Editing an antibody Fv against a DUF167 family protein

The target, a DUF167 family protein from Gammaproteobacteria: MVHGLATVLTIKDGCLYLSLYVQPKASRDKWLGRHGDELKLAITAPPIDGKANDHVIRLIAKQCKVAKSKVTLIRGQQSRHKHIKVESPTIIPNELSQYLT

The starting Fv: VH: EVQLVESGGGLVQPDGSLRLSCAVSGYSIDSSYQYNWIRQTPGKGLEWVASVQSNDSTLYNPSVKGRITISRDGSKNTFYLQMNSLRAEDTAVYYCAKPILGGDDYSGFVWGQGTLVTVSS VL: DIQLTQSPSSLSASVGDRVTITCRASKSVIFDGKNLLNWYQQKPGRAPKLLIYAASNLESGVPSRFSGSGSGTHFTLTISSLQPEDFATYYCQQDNWPPYTFGQGTKVEIK

Binder residues carry the prefix H: (heavy chain) or L: (light chain), and target residues have none. Numbering is sequential along each chain and follows no antibody scheme.

The site comprised the target's V71–R75 strand, the following loop, and nearby strand residues including Y17, H83 and K85. At the start, CDR-H2 lay against T72–I74, H:D104 and L:D95 formed salt bridges with R75, and CDR-L1 covered H81–H83. All structures and effects described here came from computational prediction, and none was measured in an assay. Each mutant was compared with the parent sequence, meaning the best design up to that point.

H:Q53Y, in CDR-H2, was predicted to bind more tightly. The glutamine had hydrogen-bonded to the L73 backbone, whereas the tyrosine bonded to the I74 backbone and rested against T72 and I74. Nearby, H:N55 and H:S57 gained hydrogen bonds to the same strand. The ring probably suited these β-branched side chains and helped seat the loop. This mutant became the parent sequence.

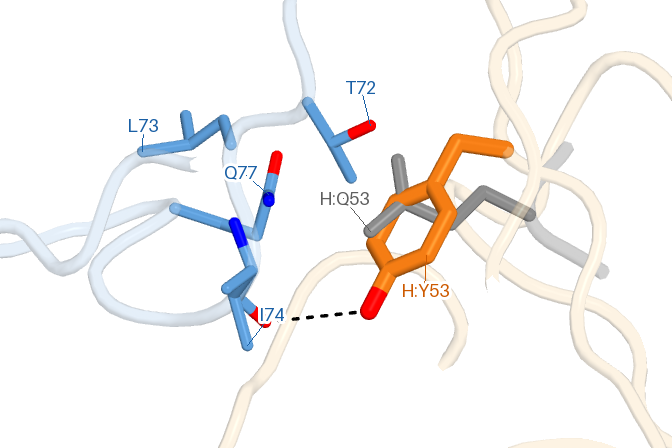
H:Q53Y beside T72, L73 and I74, with the old side chain gray, the new one orange and target residues blue. Throughout, dashed lines are the polar contacts of just the one model drawn; the description keeps to bonds found in a majority of the models.

L:W97E, in CDR-L3, left predicted binding about the same. The tryptophan had covered Y17, I74 and H83, while the glutamate found no lasting partner. That aromatic packing apparently contributed less than its size suggested. The parent sequence was retained.

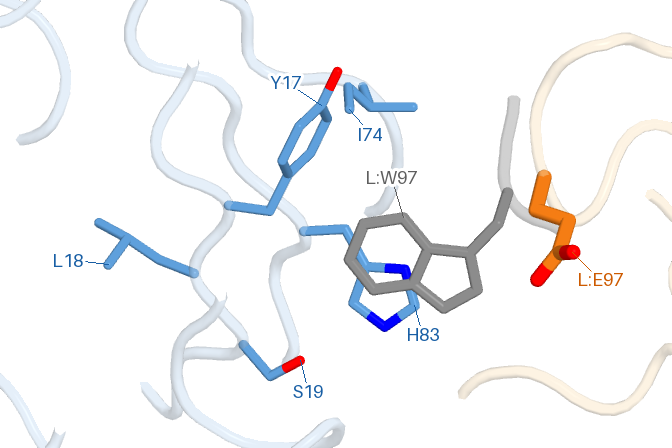
L:W97E near Y17, I74 and H83.

For H:Y33E/L:W97T, the predicted effect was strongly negative. H:Y33 had hydrogen-bonded to R75 and leaned on Q77, but the mutant could not be placed reliably on the target. Because L:W97 had just proved replaceable, loss of the tyrosine was the likelier cause, although neither edit was tested alone.

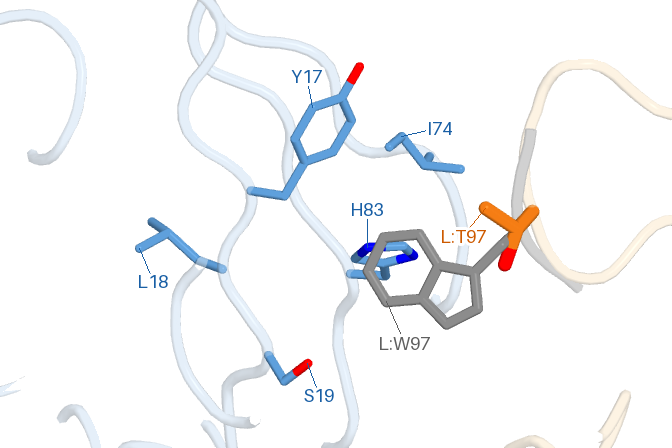
L:W97T with Y17, I74 and H83.

H:G103N/H:Y106S, both in CDR-H3, weakened predicted binding. The glycine's backbone hydrogen bond to Q78 disappeared, and the asparagine made no steady contact. The tyrosine had only grazed S79, and the serine only grazed R75. Glycine permits backbone shapes that other residues resist, so altered loop geometry may have been responsible, but the edits were not separated.

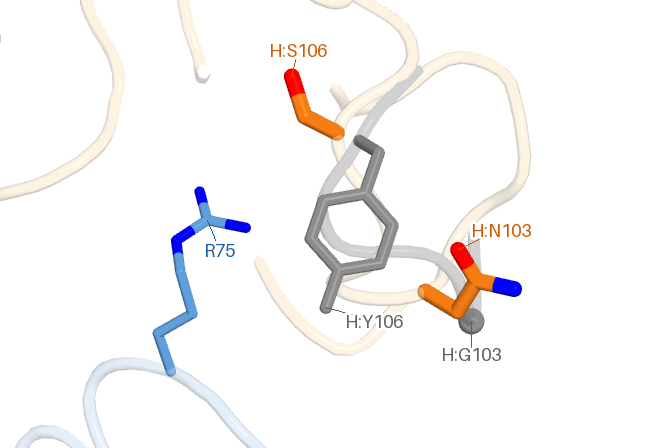
H:G103N/H:Y106S near R75, with the old binder overlaid on the new pose.

H:Y53Q/H:S57A was computed to be unfavorable. The restored glutamine returned to the L73 backbone, giving up the ring's packing. The alanine lacked the hydroxyl through which H:S57 had bonded to T72, and H:N55 lost its bond to the V71 backbone. Together, the edits largely undid the earlier gains along this strand.

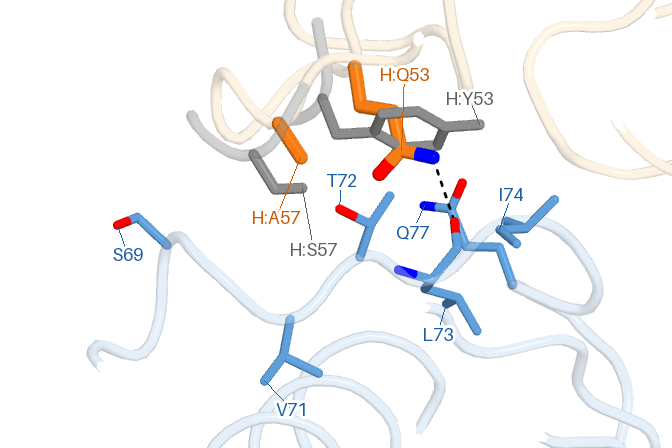
H:Y53Q/H:S57A beside S69 and V71–I74.

Predicted binding was much weaker for H:D105E/L:F31G. In the parent sequence, H:D105 formed a salt bridge with R75 and bonded to the backbone of G76 and Q77, while L:F31 lay across R75, G76 and H81–H83. No dependable complex emerged for the mutant. Lengthening the acid, removing the ring, or both could have spoiled the fit around this loop.

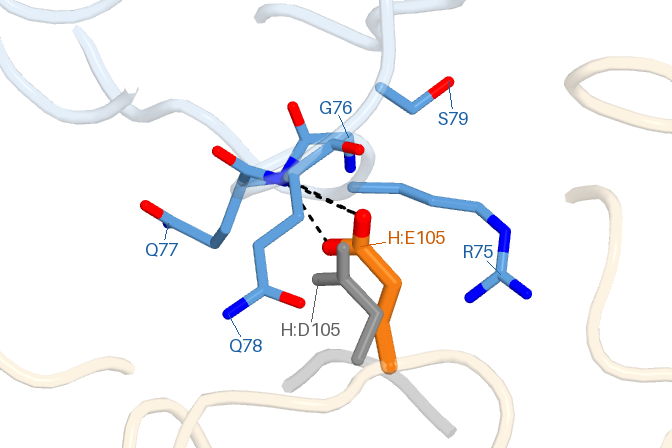
H:D105E beside target residues R75–S79.

H:L59E/L:W97D gave stronger predicted binding. The leucine had rested on T72 and K85, whereas the glutamate formed a salt bridge with K85 and a hydrogen bond to Y17, packing against both. The aspartate kept contact with I74 and H83 and added a hydrogen bond to H83. H:N55 also gained bonds to T72 and the S69 backbone. Acids plausibly complemented this basic, donor-rich surface, though neither edit could be credited alone. Both were carried into the new parent sequence.

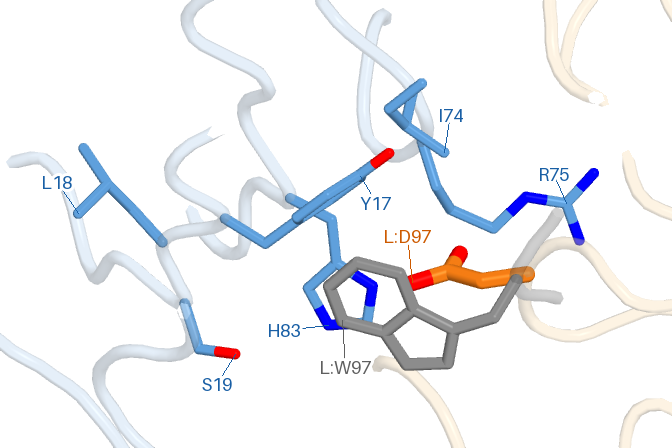
L:W97D with Y17, I74, R75 and H83.

The predicted effect of L:L36Y/L:P98F was negative. The tyrosine lay against R75 as the leucine had, and the phenylalanine made fuller contact with I74 than the proline. However, H:Y33 lost its bond to R75, and H:E59 lost its packing against Y17 and K85. Extra bulk in the light chain may have disturbed the heavy chain's fit.

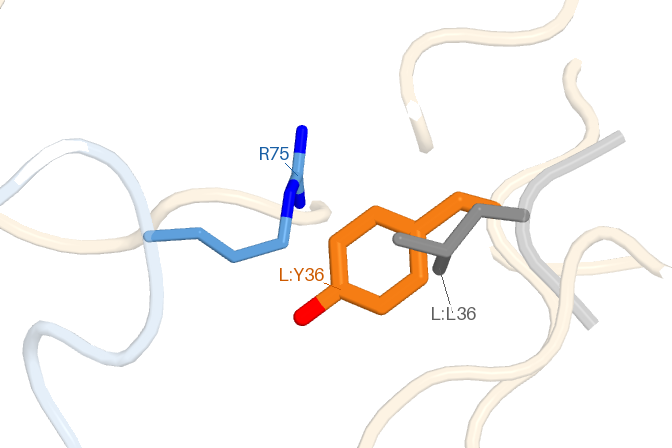
L:L36Y beside R75.

H:S57A/H:P99V was computed to be highly unfavorable. By now H:S57 hydrogen-bonded to T72, K85 and E87, while H:P99 had no persistent target contact. The mutant's placement was too uncertain to interpret. Loss of the hydroxyl was a plausible cause, though replacing the proline might also have reshaped CDR-H3.

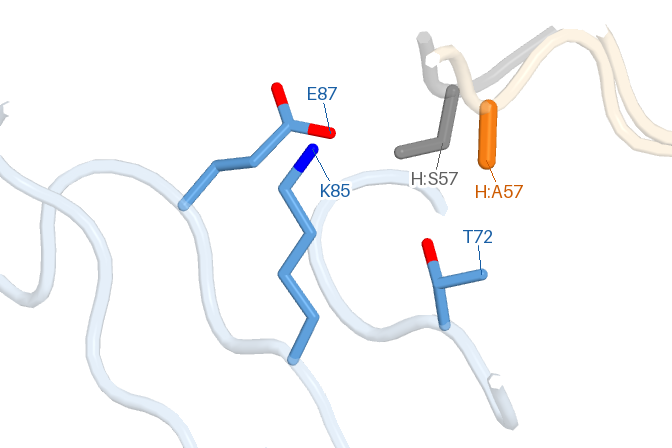
H:S57A near T72, K85 and E87, with the mutant overlaid on the earlier pose.

H:Y53W/L:N96S was predicted to bind more weakly. The tryptophan retained the tyrosine's packing against T72 and I74, and the serine's backbone bonded to R75, which the asparagine had only brushed. H:E59 lost its packing against Y17, but the contacts offered no clear explanation.

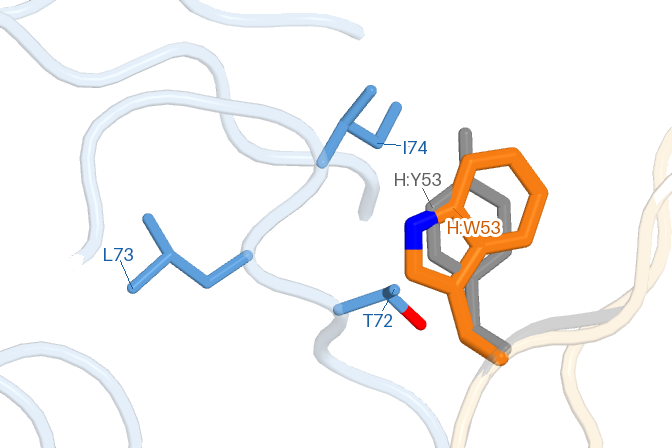
H:Y53W beside T72, L73 and I74.

H:S57A alone made predicted binding much weaker. The alanine still touched T72 but could not reproduce the serine's hydrogen bonds to T72, K85 and E87. H:Y33, H:N55 and H:E59 lost contacts too. A small hydroxyl thus appeared to organize a wider polar network.

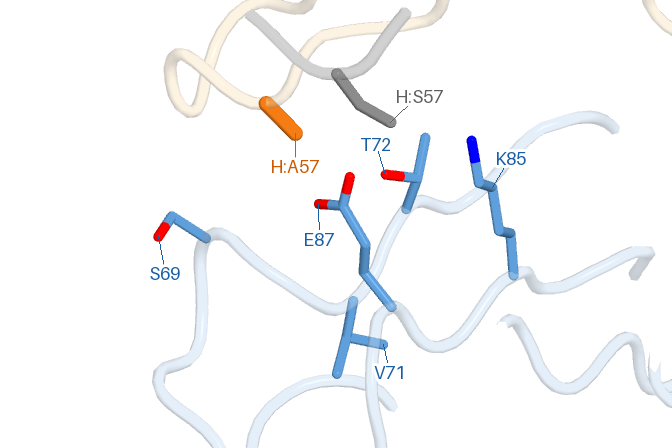
H:S57A with T72, K85 and E87.

L:L36Y by itself had a large negative predicted effect. Contact with R75 persisted, but the H:Y33 hydrogen bond and the H:E59 packing were lost again. This suggested that tyrosine fitted poorly here, and that L:P98F had partly offset the cost in the earlier pair.

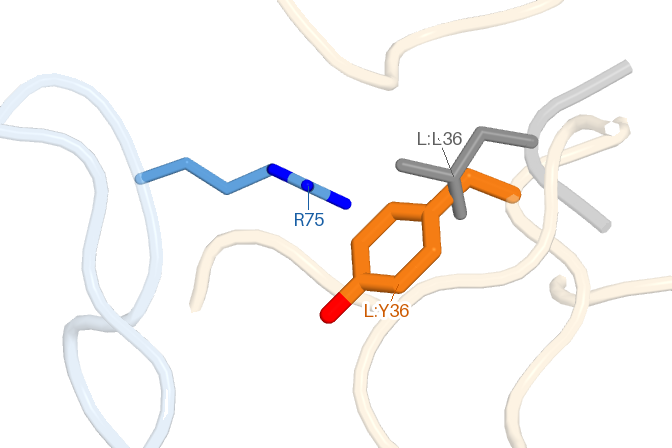
L:L36Y and the target's R75.

H:Y53Q/H:S57A, repeated on the newer parent sequence, was predicted to bind far more weakly. The glutamine reached the L73 backbone, and the alanine merely rested on S69 and T72. The binder shifted, with H:N55 trading its bonds to S69 and T72 for one to the K68 backbone. The larger penalty may have reflected the serine's expanded role.

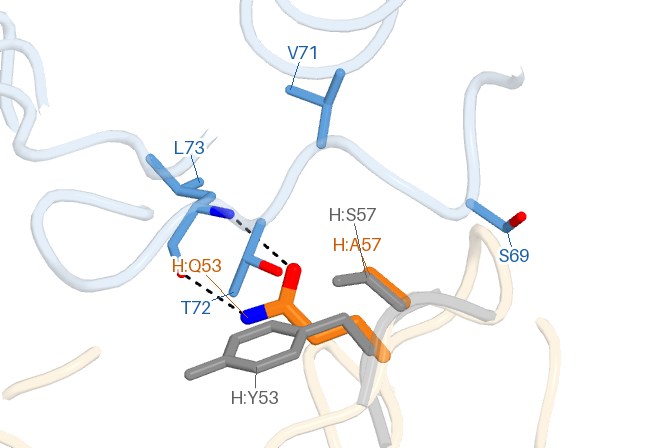
H:Y53Q/H:S57A near S69 and V71–L73, with the old binder overlaid on the new pose.

H:Y53Q alone was computed to be strongly unfavorable. Even with H:S57 present, exchanging the ring's packing for a bond to the L73 backbone shifted the binder and moved H:N55 toward K68. The tyrosine seemed to hold CDR-H2 in register.

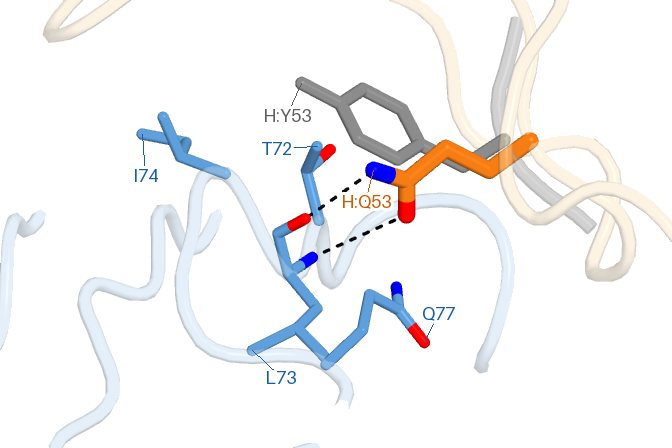
H:Y53Q beside T72–I74, with the old binder overlaid on the new pose.

With H:Y53Q/H:I100R, predicted binding was far weaker. The glutamine again bonded to the L73 backbone in a shifted complex, and neither H:I100 nor its replacement engaged the target steadily. Losing the tyrosine was probably enough to explain the result.

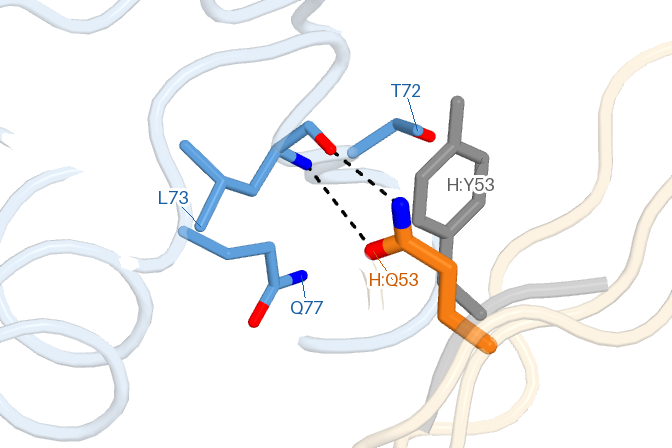
H:Y53Q near T72, L73 and Q77, with the old binder overlaid on the new pose.

For H:Y53L, the predicted effect was sharply negative. With the ring that had covered T72 and I74 gone, no convincing binding arrangement was found. Hydrophobicity alone seemed insufficient, perhaps because leucine lacks tyrosine's reach, flat face and hydroxyl.

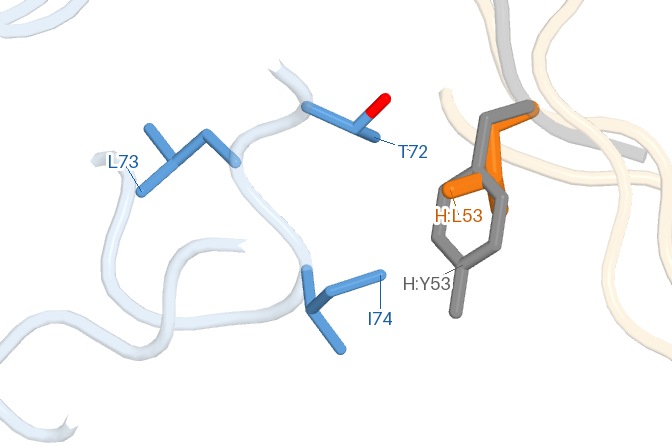
H:Y53L beside T72–I74, with the mutant overlaid on the earlier pose.

H:T58E/L:N96D was computed to be unfavorable. The glutamate preserved the threonine's backbone bond to K85, and the aspartate turned a glancing contact with R75 into a salt bridge. Meanwhile, H:D104 lost its own salt bridge to R75, and H:Y33 its hydrogen bond. The aspartate may simply have competed for an arginine that already had partners.

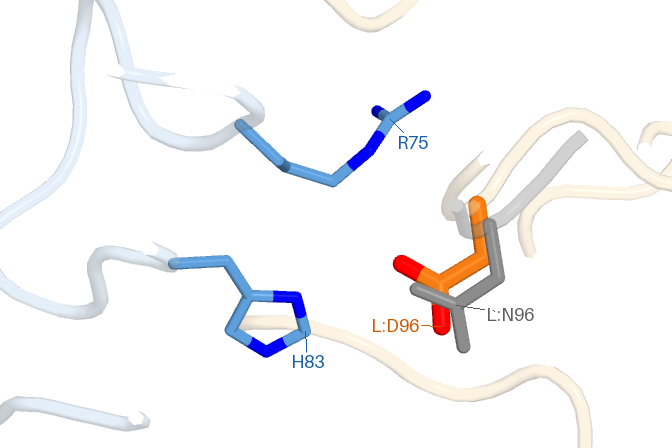
L:N96D near R75 and H83.

The best design overall was H:Q53Y/H:L59E/L:W97D. It was predicted to bind more tightly than the starting Fv, with moderate confidence in the modelled interface.

Its sequence: VH: EVQLVESGGGLVQPDGSLRLSCAVSGYSIDSSYQYNWIRQTPGKGLEWVASVYSNDSTEYNPSVKGRITISRDGSKNTFYLQMNSLRAEDTAVYYCAKPILGGDDYSGFVWGQGTLVTVSS VL: DIQLTQSPSSLSASVGDRVTITCRASKSVIFDGKNLLNWYQQKPGRAPKLLIYAASNLESGVPSRFSGSGSGTHFTLTISSLQPEDFATYYCQQDNDPPYTFGQGTKVEIK

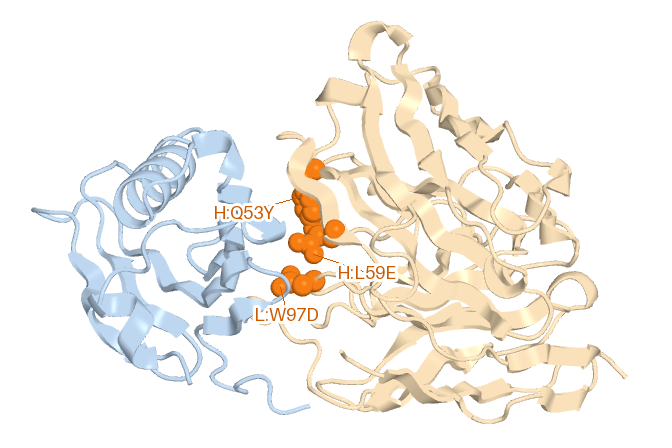
The final complex, with the target pale blue, the binder pale orange and the H:Q53Y/H:L59E/L:W97D side chains as orange spheres.

The predictions favored a binder that held the V71–R75 strand through CDR-H2, with the ring of H:Y53 over T72 and I74 and the small polar side chains of H:N55 and H:S57 supplying hydrogen bonds. They also favored, as a pair, the acids H:E59 facing K85 and Y17 and L:D97 facing H83. Around R75 and the adjoining loop, the best design kept the aromatics H:Y33, H:Y106 and L:F31, the acid H:D104 and the aliphatic L:L36. The predictions argued against replacing H:Y53 with glutamine or leucine, removing the H:S57 hydroxyl, or enlarging L:L36 to tyrosine. On the less certain evidence of paired edits, they also discouraged stripping aromatics from around R75 or adding another acid beside it.